# Shaping a minibinder for an RNA pseudouridine synthase

How do you cover a protein surface that mixes oily side chains, charged groups and exposed backbone? Burying hydrocarbon is generally favorable, but every polar group that loses its water needs a new partner. A 70-residue minibinder faces this problem on an RNA pseudouridine synthase from Spirochaetota.

Target sequence: MKINYQLIFENDDFLVVNKMPGVLIIPDRFDPEIMTLQEMIEEKTGKPVFVVHRIDKNTSGLTVFAKNKKSHASLNKLFMEKDIQKTYLALVKGYFAHEHFEASYPLRELKSGKTIVDLKDGKEAVTSFSLLEKFRDYSLVQAEPKTGKMHQIRVHLSFMGTPILCDDLYGFKKPLLLSSLKKKNFKLQDEEEEKPLIARTALHAYKIAFHWKGKKDFSFEAPLPKDFKAVLTQLSKYNKEIF

Starting binder sequence: MMEIDDVDVDALTPEEQEKFLEMLIEHGEVVTEQGKKGGLTKEQYIAALKFSAVQVYEIILDDRAKAEEQ

Modelled complex:
Amino acid sequence: MKINYQLIFENDDFLVVNKMPGVLIIPDRFDPEIMTLQEMIEEKTGKPVFVVHRIDKNTSGLTVFAKNKKSHASLNKLFMEKDIQKTYLALVKGYFAHEHFEASYPLRELKSGKTIVDLKDGKEAVTSFSLLEKFRDYSLVQAEPKTGKMHQIRVHLSFMGTPILCDDLYGFKKPLLLSSLKKKNFKLQDEEEEKPLIARTALHAYKIAFHWKGKKDFSFEAPLPKDFKAVLTQLSKYNKEIF
Amino acid sequence: MMEIDDVDVDALTPEEQEKFLEMLIEHGEVVTEQGKKGGLTKEQYIAALKFSAVQVYEIILDDRAKAEEQ
């Protein structure tokens, strides 16, 4: 059985899940029969849920759904007014020299489905970055988007010269192999392929926090997926920073 | 996915070439200032400039497609 999501929290108004990578939130235009996260939740619960925000297919982590129309309207307002604090973790290729950096590069969506920096005609897009850990050839960064443009974190990091590891649109899609971290003559047996540590955009929606309608503050955290944790463990062993 | 080798400046009209150059300079200045402040390696800086050039080319193609639809 593949696990497509993990329930983190549920009340009468909303639910919060930890989405696995490779799961769509809304239907794909070219293959609408691919089951979405919304449909998976509705099938399991027997009740409708409402989309209030999205993360990319290959991004893992926190996703919030409204459970009724009133909560749907309230949550949409929170997301539109930027009253939700969101924290992502990203593994980037290369040296990230800033302890803190605010990227304010306007973004434009293309008909192709890609997003690009357009300094003249792009729409405002702001992401705060913080360095969490240095490795020799990689960095772990925290991203706090202040706006919600499509692919925003991914494009901002690539424009900064530090693309997210395994990003198929804005970086190098090449999967990360343990043998490439060891950088020795690594002989595989004939007809066996080394299984990658990670083969998808190394981006995780780690935390969400917001104030709910005068009731109380909510804060949620999604545990790192196995592939993300495996990469961090192996980088600590074989890709330590050298002074 | 478009890469730097797919950028064909000679296939652009003279007006599009002028726009490409203007935007390439503007984006390149931002990338250069980041590189100075952020301590990018030469390899990272070159990669960022290539990424920016591809993005400028895609803007021009997208603008062309929009104009042709009108």
């Amino acid at each position: 059985m593949k696990i497509n999501y993990q329930l983190i929290f549920e009340n009468d108004d909303f639910l919060v899940v930890n989405k696995m990578p490779g799961v769509l939130i809304i239907p794909d235009r070219f293959d609408p029969e691919i089951m979405t996260l919304q449909e998976m939740i509705e099938e399991k619960t027997g009740k409708p849920v409402f989309v209030v925000h999205r993360i990319d297919k290959n991004t893992s982590g926190l996703t919030v759904f409204a459970k009724n129309k009133k909560s749907h309207a309230s949550l949409n307002k929170l997301f539109m007014e930027k009253d939700i604090q969101k924290t992502y973790l990203a593994l980037v290729k290369g040296y990230f020299a800033h302890e803190h950096f605010e990227a304010s590069y306007p973004l434009r969506e293309l008909k192709s489905g890609k997003t690009i920096v357009d300094l003249k005609d792009g729409k405002e897009a702001v992401t705060s970055f913080s360095l969490l850990e240095k490795f020799r050839d990689y960095s772990l960064v925290q991203a706090e988007p202040k706006t919600g443009k499509m692919h925003q974190i991914r494009v901002h990091l690539s424009f900064m010269g530090t693309p997210i590891l395994c990003d198929d649109l804005y970086g190098f899609k090449k999967p990360l192999l343990l043998s490439s971290l060891k950088k020795k003559n690594f002989k595989l047996q004939d007809e066996e392929e080394e299984k990658p540590l990670i083969a998808r955009t190394a981006l995780h929606a780690y935390k969400i926090a917001f104030h709910w309608k005068g009731k109380k503050d909510f804060s949620f955290e999604a545990p790192l997926p196995k592939d993300f944790k495996a990469v961090l463990t192996q980088l600590s062993k074989y890709n330590k920073e050298i002074f | 996915m478009m890469e730097i080798d797919d950028v064909d400046v000679d296939a652009l009209t003279p007006e599009e070439q002028e726009k490409f150059l203007e935007m390439l300079i503007e984006h390149g200045e931002v990338v250069t200032e980041q590189g100075k402040k952020g301590g990018l390696t030469k390899e990272q800086y070159i990669a960022a400039l290539k990424f920016s050039a591809v993005q400028v080319y895609e803007i021009i193609l997208d603008d062309r497609a929009k104009a042709e639809e009108q």

All structures and outcomes here are computed predictions, untested by experiment. Each design mutates the baseline, meaning the best binder so far.

## Design 1: Glu58Asp

Binder Glu58, on helix 2, rests against target Leu110 and forms a salt bridge with target Lys114. Is shortening it to aspartate enhancing, neutral or detrimental?

Result: Detrimental to predicted affinity, so the baseline stays.

Asp58 keeps the salt bridge but loses the leucine contact, and some contacts elsewhere disappear. Reach seems to matter as well as charge.

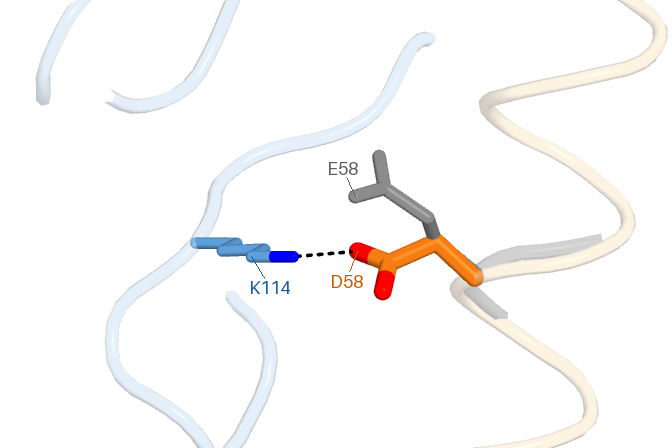
Glu58Asp beside target Lys114, with the old binder overlaid on the new pose, the old side chain gray, the new one orange and the target blue. The close-ups each come from a single predicted structure, whose polar contacts are dashed; only those that persist from model to model count as bonds in the text.

## Design 2: Gln55Arg

Binder Gln55, on helix 2, lies against target Ile116. True or false: arginine here makes a weaker binder.

Result: True, predicted binding is far weaker, and the mutation is dropped.

No reliable bound arrangement emerges. A long, positive side chain may be hard to accommodate beside this hydrophobic residue.

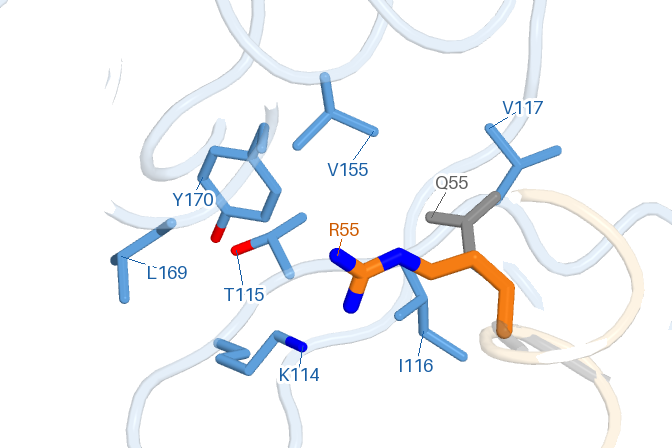
Gln55Arg overlaid on the earlier pose, near target Ile116, Val117 and Tyr170.

## Design 3: Gln34Leu + Gln44Leu

On binder helix 1, Gln34 touches target Met160 and hydrogen-bonds to target Tyr105 and the Phe159 backbone. On helix 2, Gln44 bonds to the backbone of target Tyr95. Do two leucines make a better binder?

Result: No, the designs are predicted to be on par, and the baseline stands.

Leu34 meets target Phe101 and Met160, while Leu44 meets target Lys93 and Phe172. The new packing may roughly repay the lost hydrogen bonds.

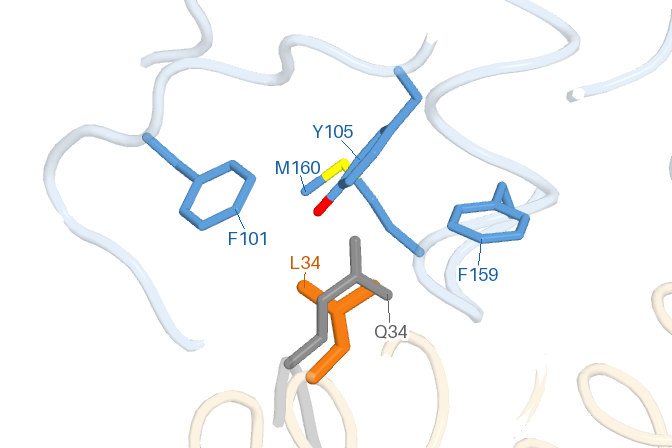
Gln34Leu among target Phe101, Tyr105, Phe159 and Met160.

## Design 4: Ala48Glu

Binder Ala48, on helix 2, only grazes target Phe159 and Gly161. How does glutamate affect binding?

Result: Negatively, in the prediction, so alanine stays.

Glu48 hydrogen-bonds to the backbone of target Gly161, but binder His27 and Phe51 lose their packing against target Phe159, and binder Gln44 loses its hydrogen bond. Fitting in the larger, charged group probably costs more than it returns.

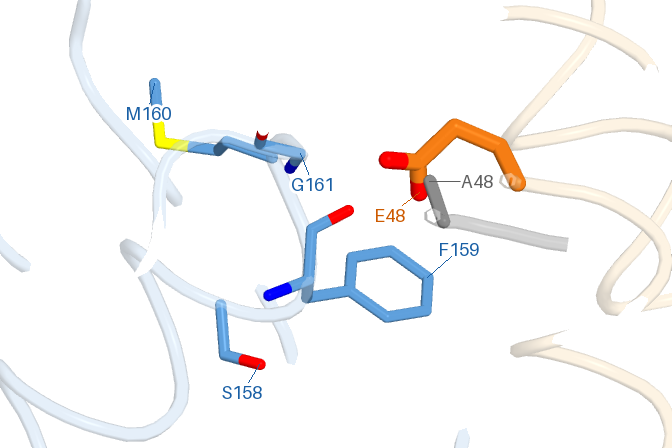
Ala48Glu beside target Ser158, Phe159, Met160 and Gly161.

## Design 5: Gln44Phe

Binder Gln44 offers its amide to the backbone of target Tyr95. Would phenylalanine disrupt binding?

Result: Yes, modelled binding suffers, and the baseline is unchanged.

The ring lies against target Gly94 but cannot make the hydrogen bond. Unlike the earlier leucine pair, it apparently brings too little packing to compensate.

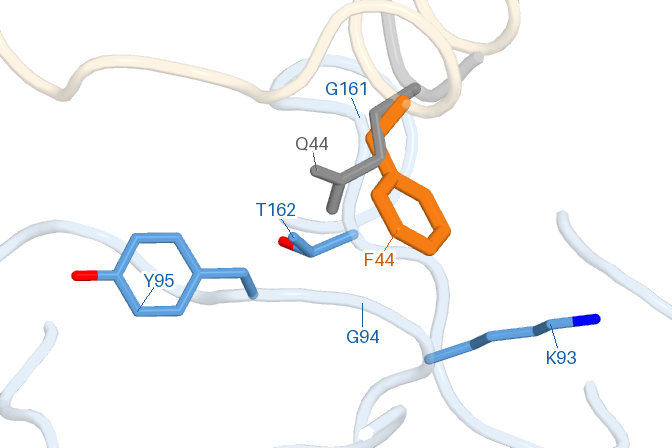
Gln44Phe near target Lys93, Gly94 and Tyr95.

## Design 6: Glu26Gly + Gln44Glu

Binder Glu26, on helix 1, contacts target Leu119 and Lys120, while binder Gln44 bonds to target Tyr95. Does changing them to glycine and glutamate, respectively, weaken binding?

Result: Yes, it is predicted to, and neither mutation is kept.

Both positions now only skim the target. Glycine removes a side chain and can destabilize a helix, while charged glutamate cannot donate a hydrogen bond. Either could be responsible.

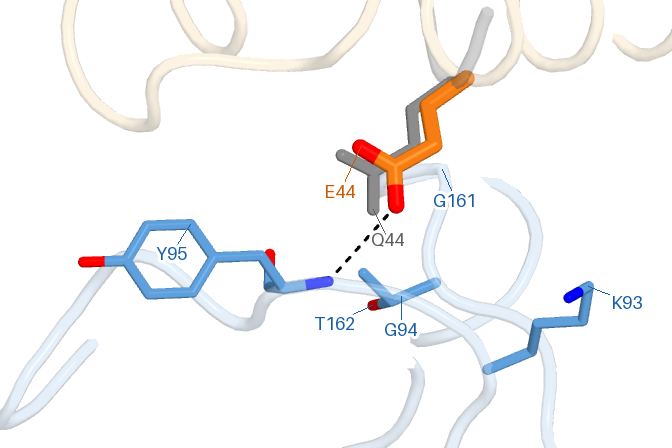
Gln44Glu near target Lys93, Gly94, Tyr95 and Gly161.

## Design 7: Val56Ile

Binder Val56, on helix 2, has no lasting contact with the target. Is isoleucine enhancing, neutral or detrimental?

Result: Detrimental to computed affinity, so valine remains.

Ile56 also stays clear of the target, yet binder contacts with target Leu110, Leu119 and Tyr170 are lost elsewhere. The extra bulk may shift the helices, but no direct contact explains the result.

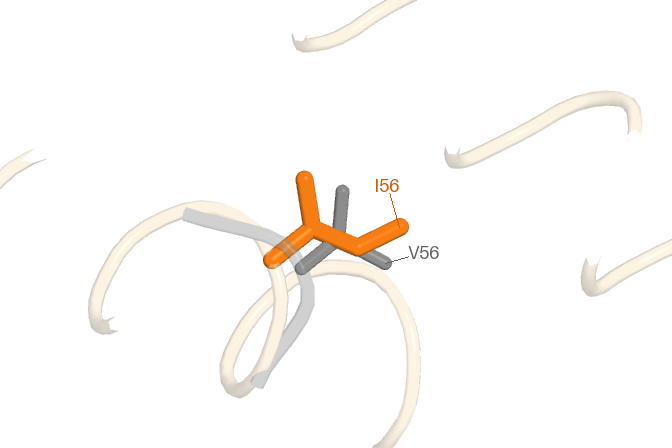
Val56Ile, with no target residue close enough to show.

## Design 8: Leu40Met

Binder Leu40, in the loop between the helices, just brushes target Met160. True or false: methionine makes a weaker binder.

Result: False, predicted binding is stronger, and Leu40Met joins the baseline.

Met40 settles against target Met160, plausibly because its unbranched chain reaches farther. Binder Gln34 also gains contacts with target Phe101 and the Met160 backbone.

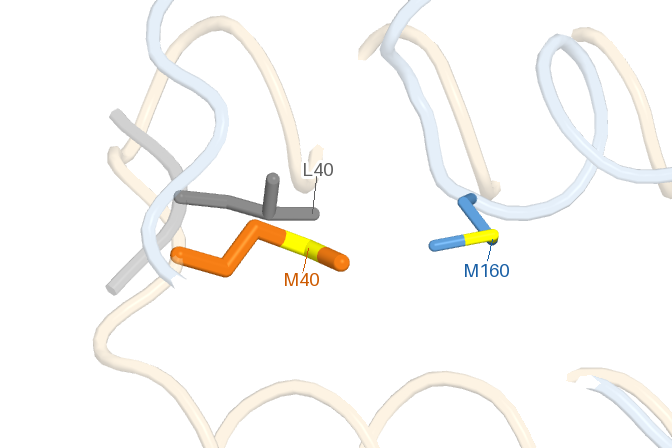
Leu40Met beside target Met160.

## Design 9: Met2Leu

Binder Met2, in the N-terminal loop, makes only glancing contact with target Lys114. Is the leucine version a better binder than the baseline?

Result: No, their predicted binding is about equal, and methionine stays.

Leu2 is similarly peripheral. Binder Met1 loses its contact with target Gly171, apparently at little cost.

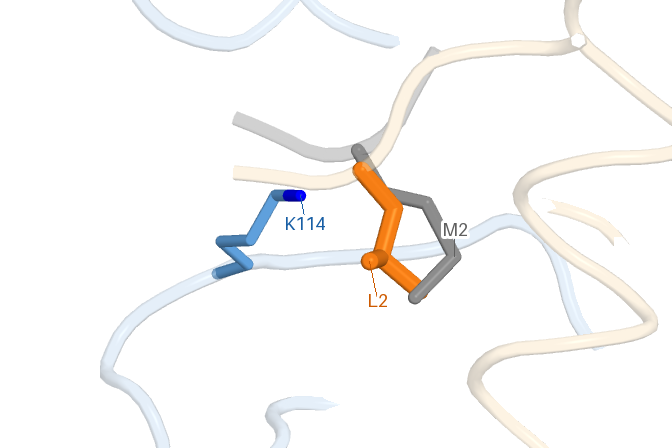
Met2Leu near target Lys114.

## Design 10: Gly38Phe

Binder Gly38, at the end of helix 1, scarcely reaches target Ala97 and His98. How is binding affected by phenylalanine?

Result: Positively, according to the prediction, so Gly38Phe is carried forward.

The ring nestles against target Phe96, Phe101, Met160 and Thr162, and the residue's backbone hydrogen-bonds to target His98. The likely benefit is burial of a largely hydrophobic patch that glycine leaves uncovered.

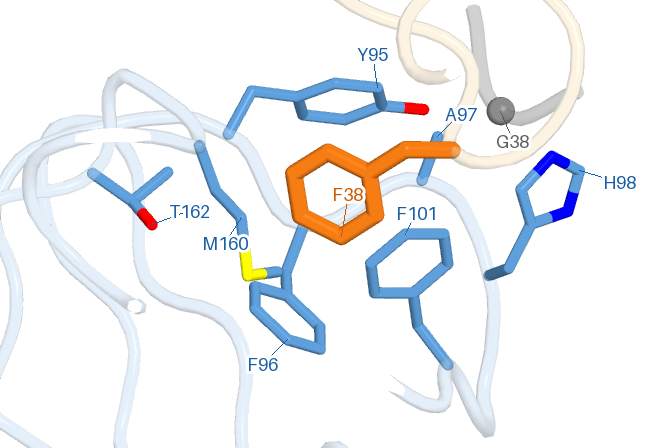
Gly38Phe among target Phe96, His98, Phe101, Met160 and Thr162.

## Design 11: Asp62Gly

Binder Asp62, on helix 2, forms a salt bridge with target Arg108, touches target Leu110 and hydrogen-bonds to the backbone of target Lys111. Would glycine disrupt binding?

Result: Yes, binding is expected to weaken, and aspartate is retained.

Gly62 holds none of these contacts. Their loss probably explains the decline, perhaps along with a less stable helix.

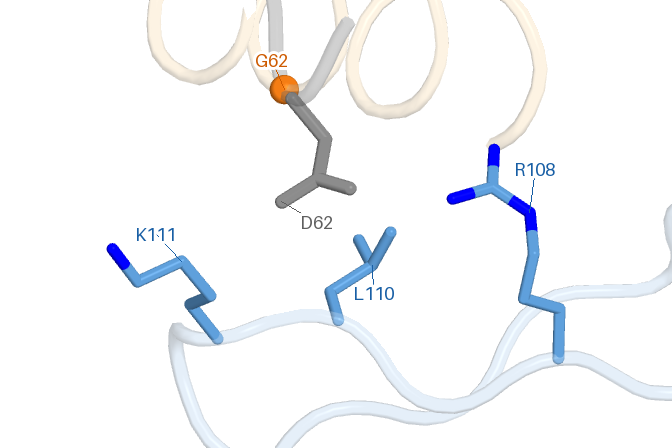
Asp62Gly beside target Arg108, Leu110 and Lys111.

## Design 12: His27Glu

In the current baseline, binder His27 on helix 1 leans against target Val117 and Leu119. Does glutamate weaken binding?

Result: Yes, in the prediction it does, so the baseline holds.

Glu27 hardly engages either residue. A carboxylate seems a poor substitute for a ring against these oily side chains.

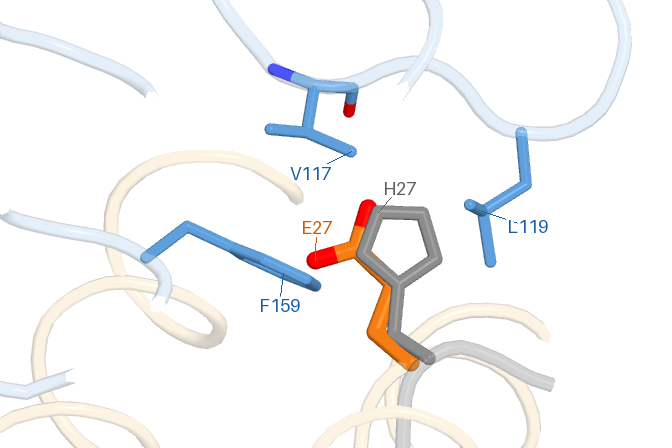
His27Glu near target Val117, Leu119 and Phe159.

## Design 13: His27Tyr + Gln34Met

Binder His27 contacts target Val117 and Leu119, while binder Gln34 touches and hydrogen-bonds to target Tyr105 and Phe159. Is substituting tyrosine and methionine, respectively, enhancing, neutral or detrimental?

Result: Enhancing for predicted affinity, and both mutations enter the baseline.

Tyr27 preserves the packing and hydrogen-bonds to the backbones of both partners. Met34 gives up glutamine's hydrogen bonds but spreads across target Phe101, Tyr105, Phe159 and Met160. Both changes look chemically suitable, though neither is tried alone, so the credit belongs to the pair.

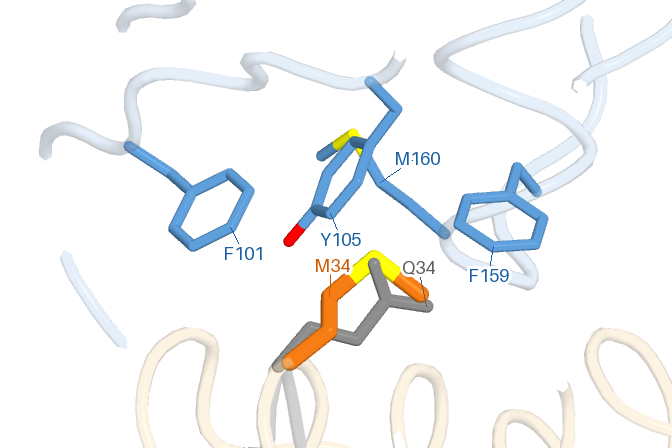
Gln34Met among target Phe101, Tyr105, Phe159 and Met160.

## Design 14: Tyr27Thr + Gln55Arg

Binder Tyr27 engages target Val117 and Leu119. Binder Gln55 touches target Ile116 and now bonds to the backbone of target Val117. True or false: threonine at 27 with arginine at 55 makes a weaker binder.

Result: True, modelled binding is much weaker, and both are discarded.

The binder cannot be placed with confidence. Gln55Arg is the natural suspect, given its effect alone, although losing the tyrosine may contribute.

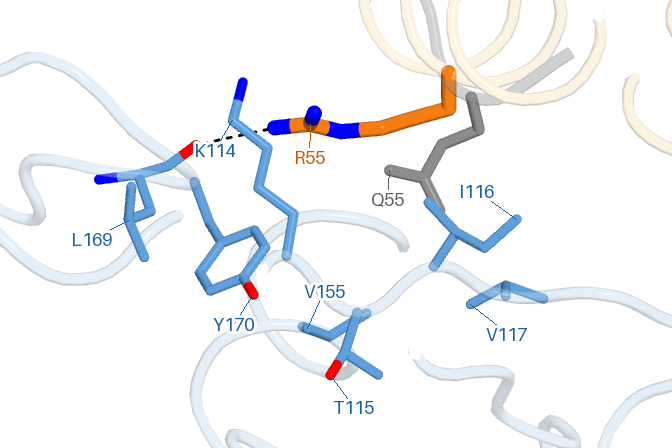
Gln55Arg near target Ile116, Val117 and Tyr170.

## Design 15: Met34Tyr + Glu69Trp

Binder Met34 spans target Phe101, Tyr105, Phe159 and Met160. Binder Glu69, at the end of helix 2, forms a salt bridge with target Lys111. Do tyrosine at 34 and tryptophan at 69 make a better binder?

Result: No, it is predicted to be a poorer one, and the baseline stays.

Tyr34 keeps only target Phe101 and Met160, and Trp69 forfeits the salt bridge. Binder Phe38 also loses target Phe96, Met160 and Thr162, suggesting crowding by the tyrosine, though the two mutations' effects cannot be separated.

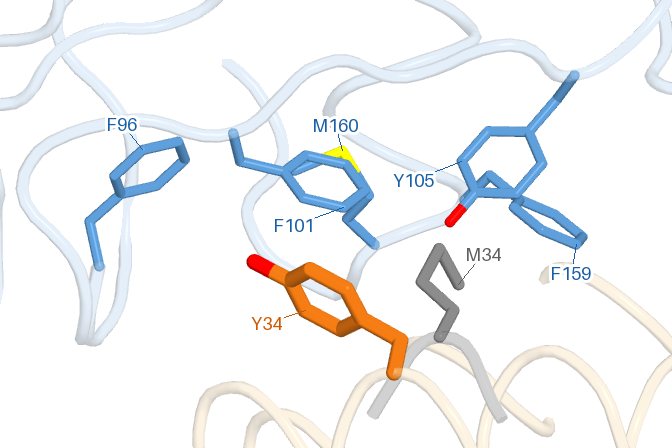
Met34Tyr among target Phe96, Phe101, Tyr105, Phe159 and Met160.

## The final design: His27Tyr + Gln34Met + Gly38Phe + Leu40Met

Design 13 is the best overall. It is predicted to bind far better than the starting binder, and its interface is modelled with confidence.

Final sequence: MMEIDDVDVDALTPEEQEKFLEMLIEYGEVVTEMGKKFGMTKEQYIAALKFSAVQVYEIILDDRAKAEEQ

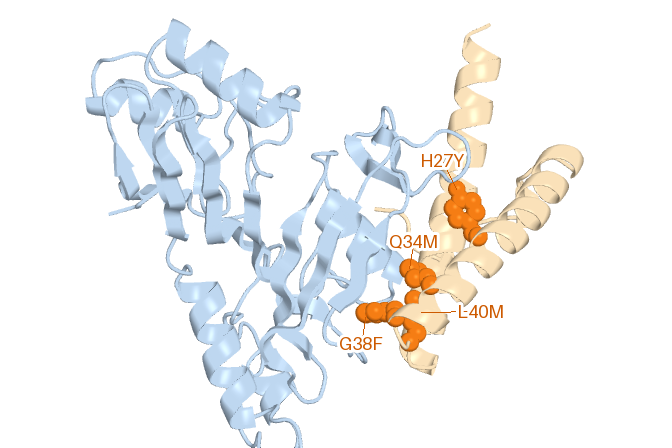
The final complex, with the target pale blue, the binder pale orange and side chains that differ from the start as orange spheres.

## What this target wants from a binder

The predictions favor hydrophobic coverage of the target patch around Phe96, Phe101, Phe159 and Met160. On the binder, that means an aromatic ring at 38 and flexible methionine at 40, with Val30, Val31 and Phe51 covering target Phe159. They also favor methionine at 34 together with tyrosine at 27, which combines packing with hydrogen bonds to the target's backbone.

Along binder helix 2, the preference is for well-fitted polar groups: glutamines at 44 and 55 to meet the target's backbone, glutamate at 58 for target Lys114, and aspartate at 62 for target Arg108.

Above all, the predictions argue against arginine at binder position 55. They also disfavor glutamate at 27 or 48, phenylalanine at 44, aspartate at 58, glycine at 62, and tyrosine at 34 paired with tryptophan at 69. Isoleucine at 56 is disfavored too, so even positions off the interface deserve care.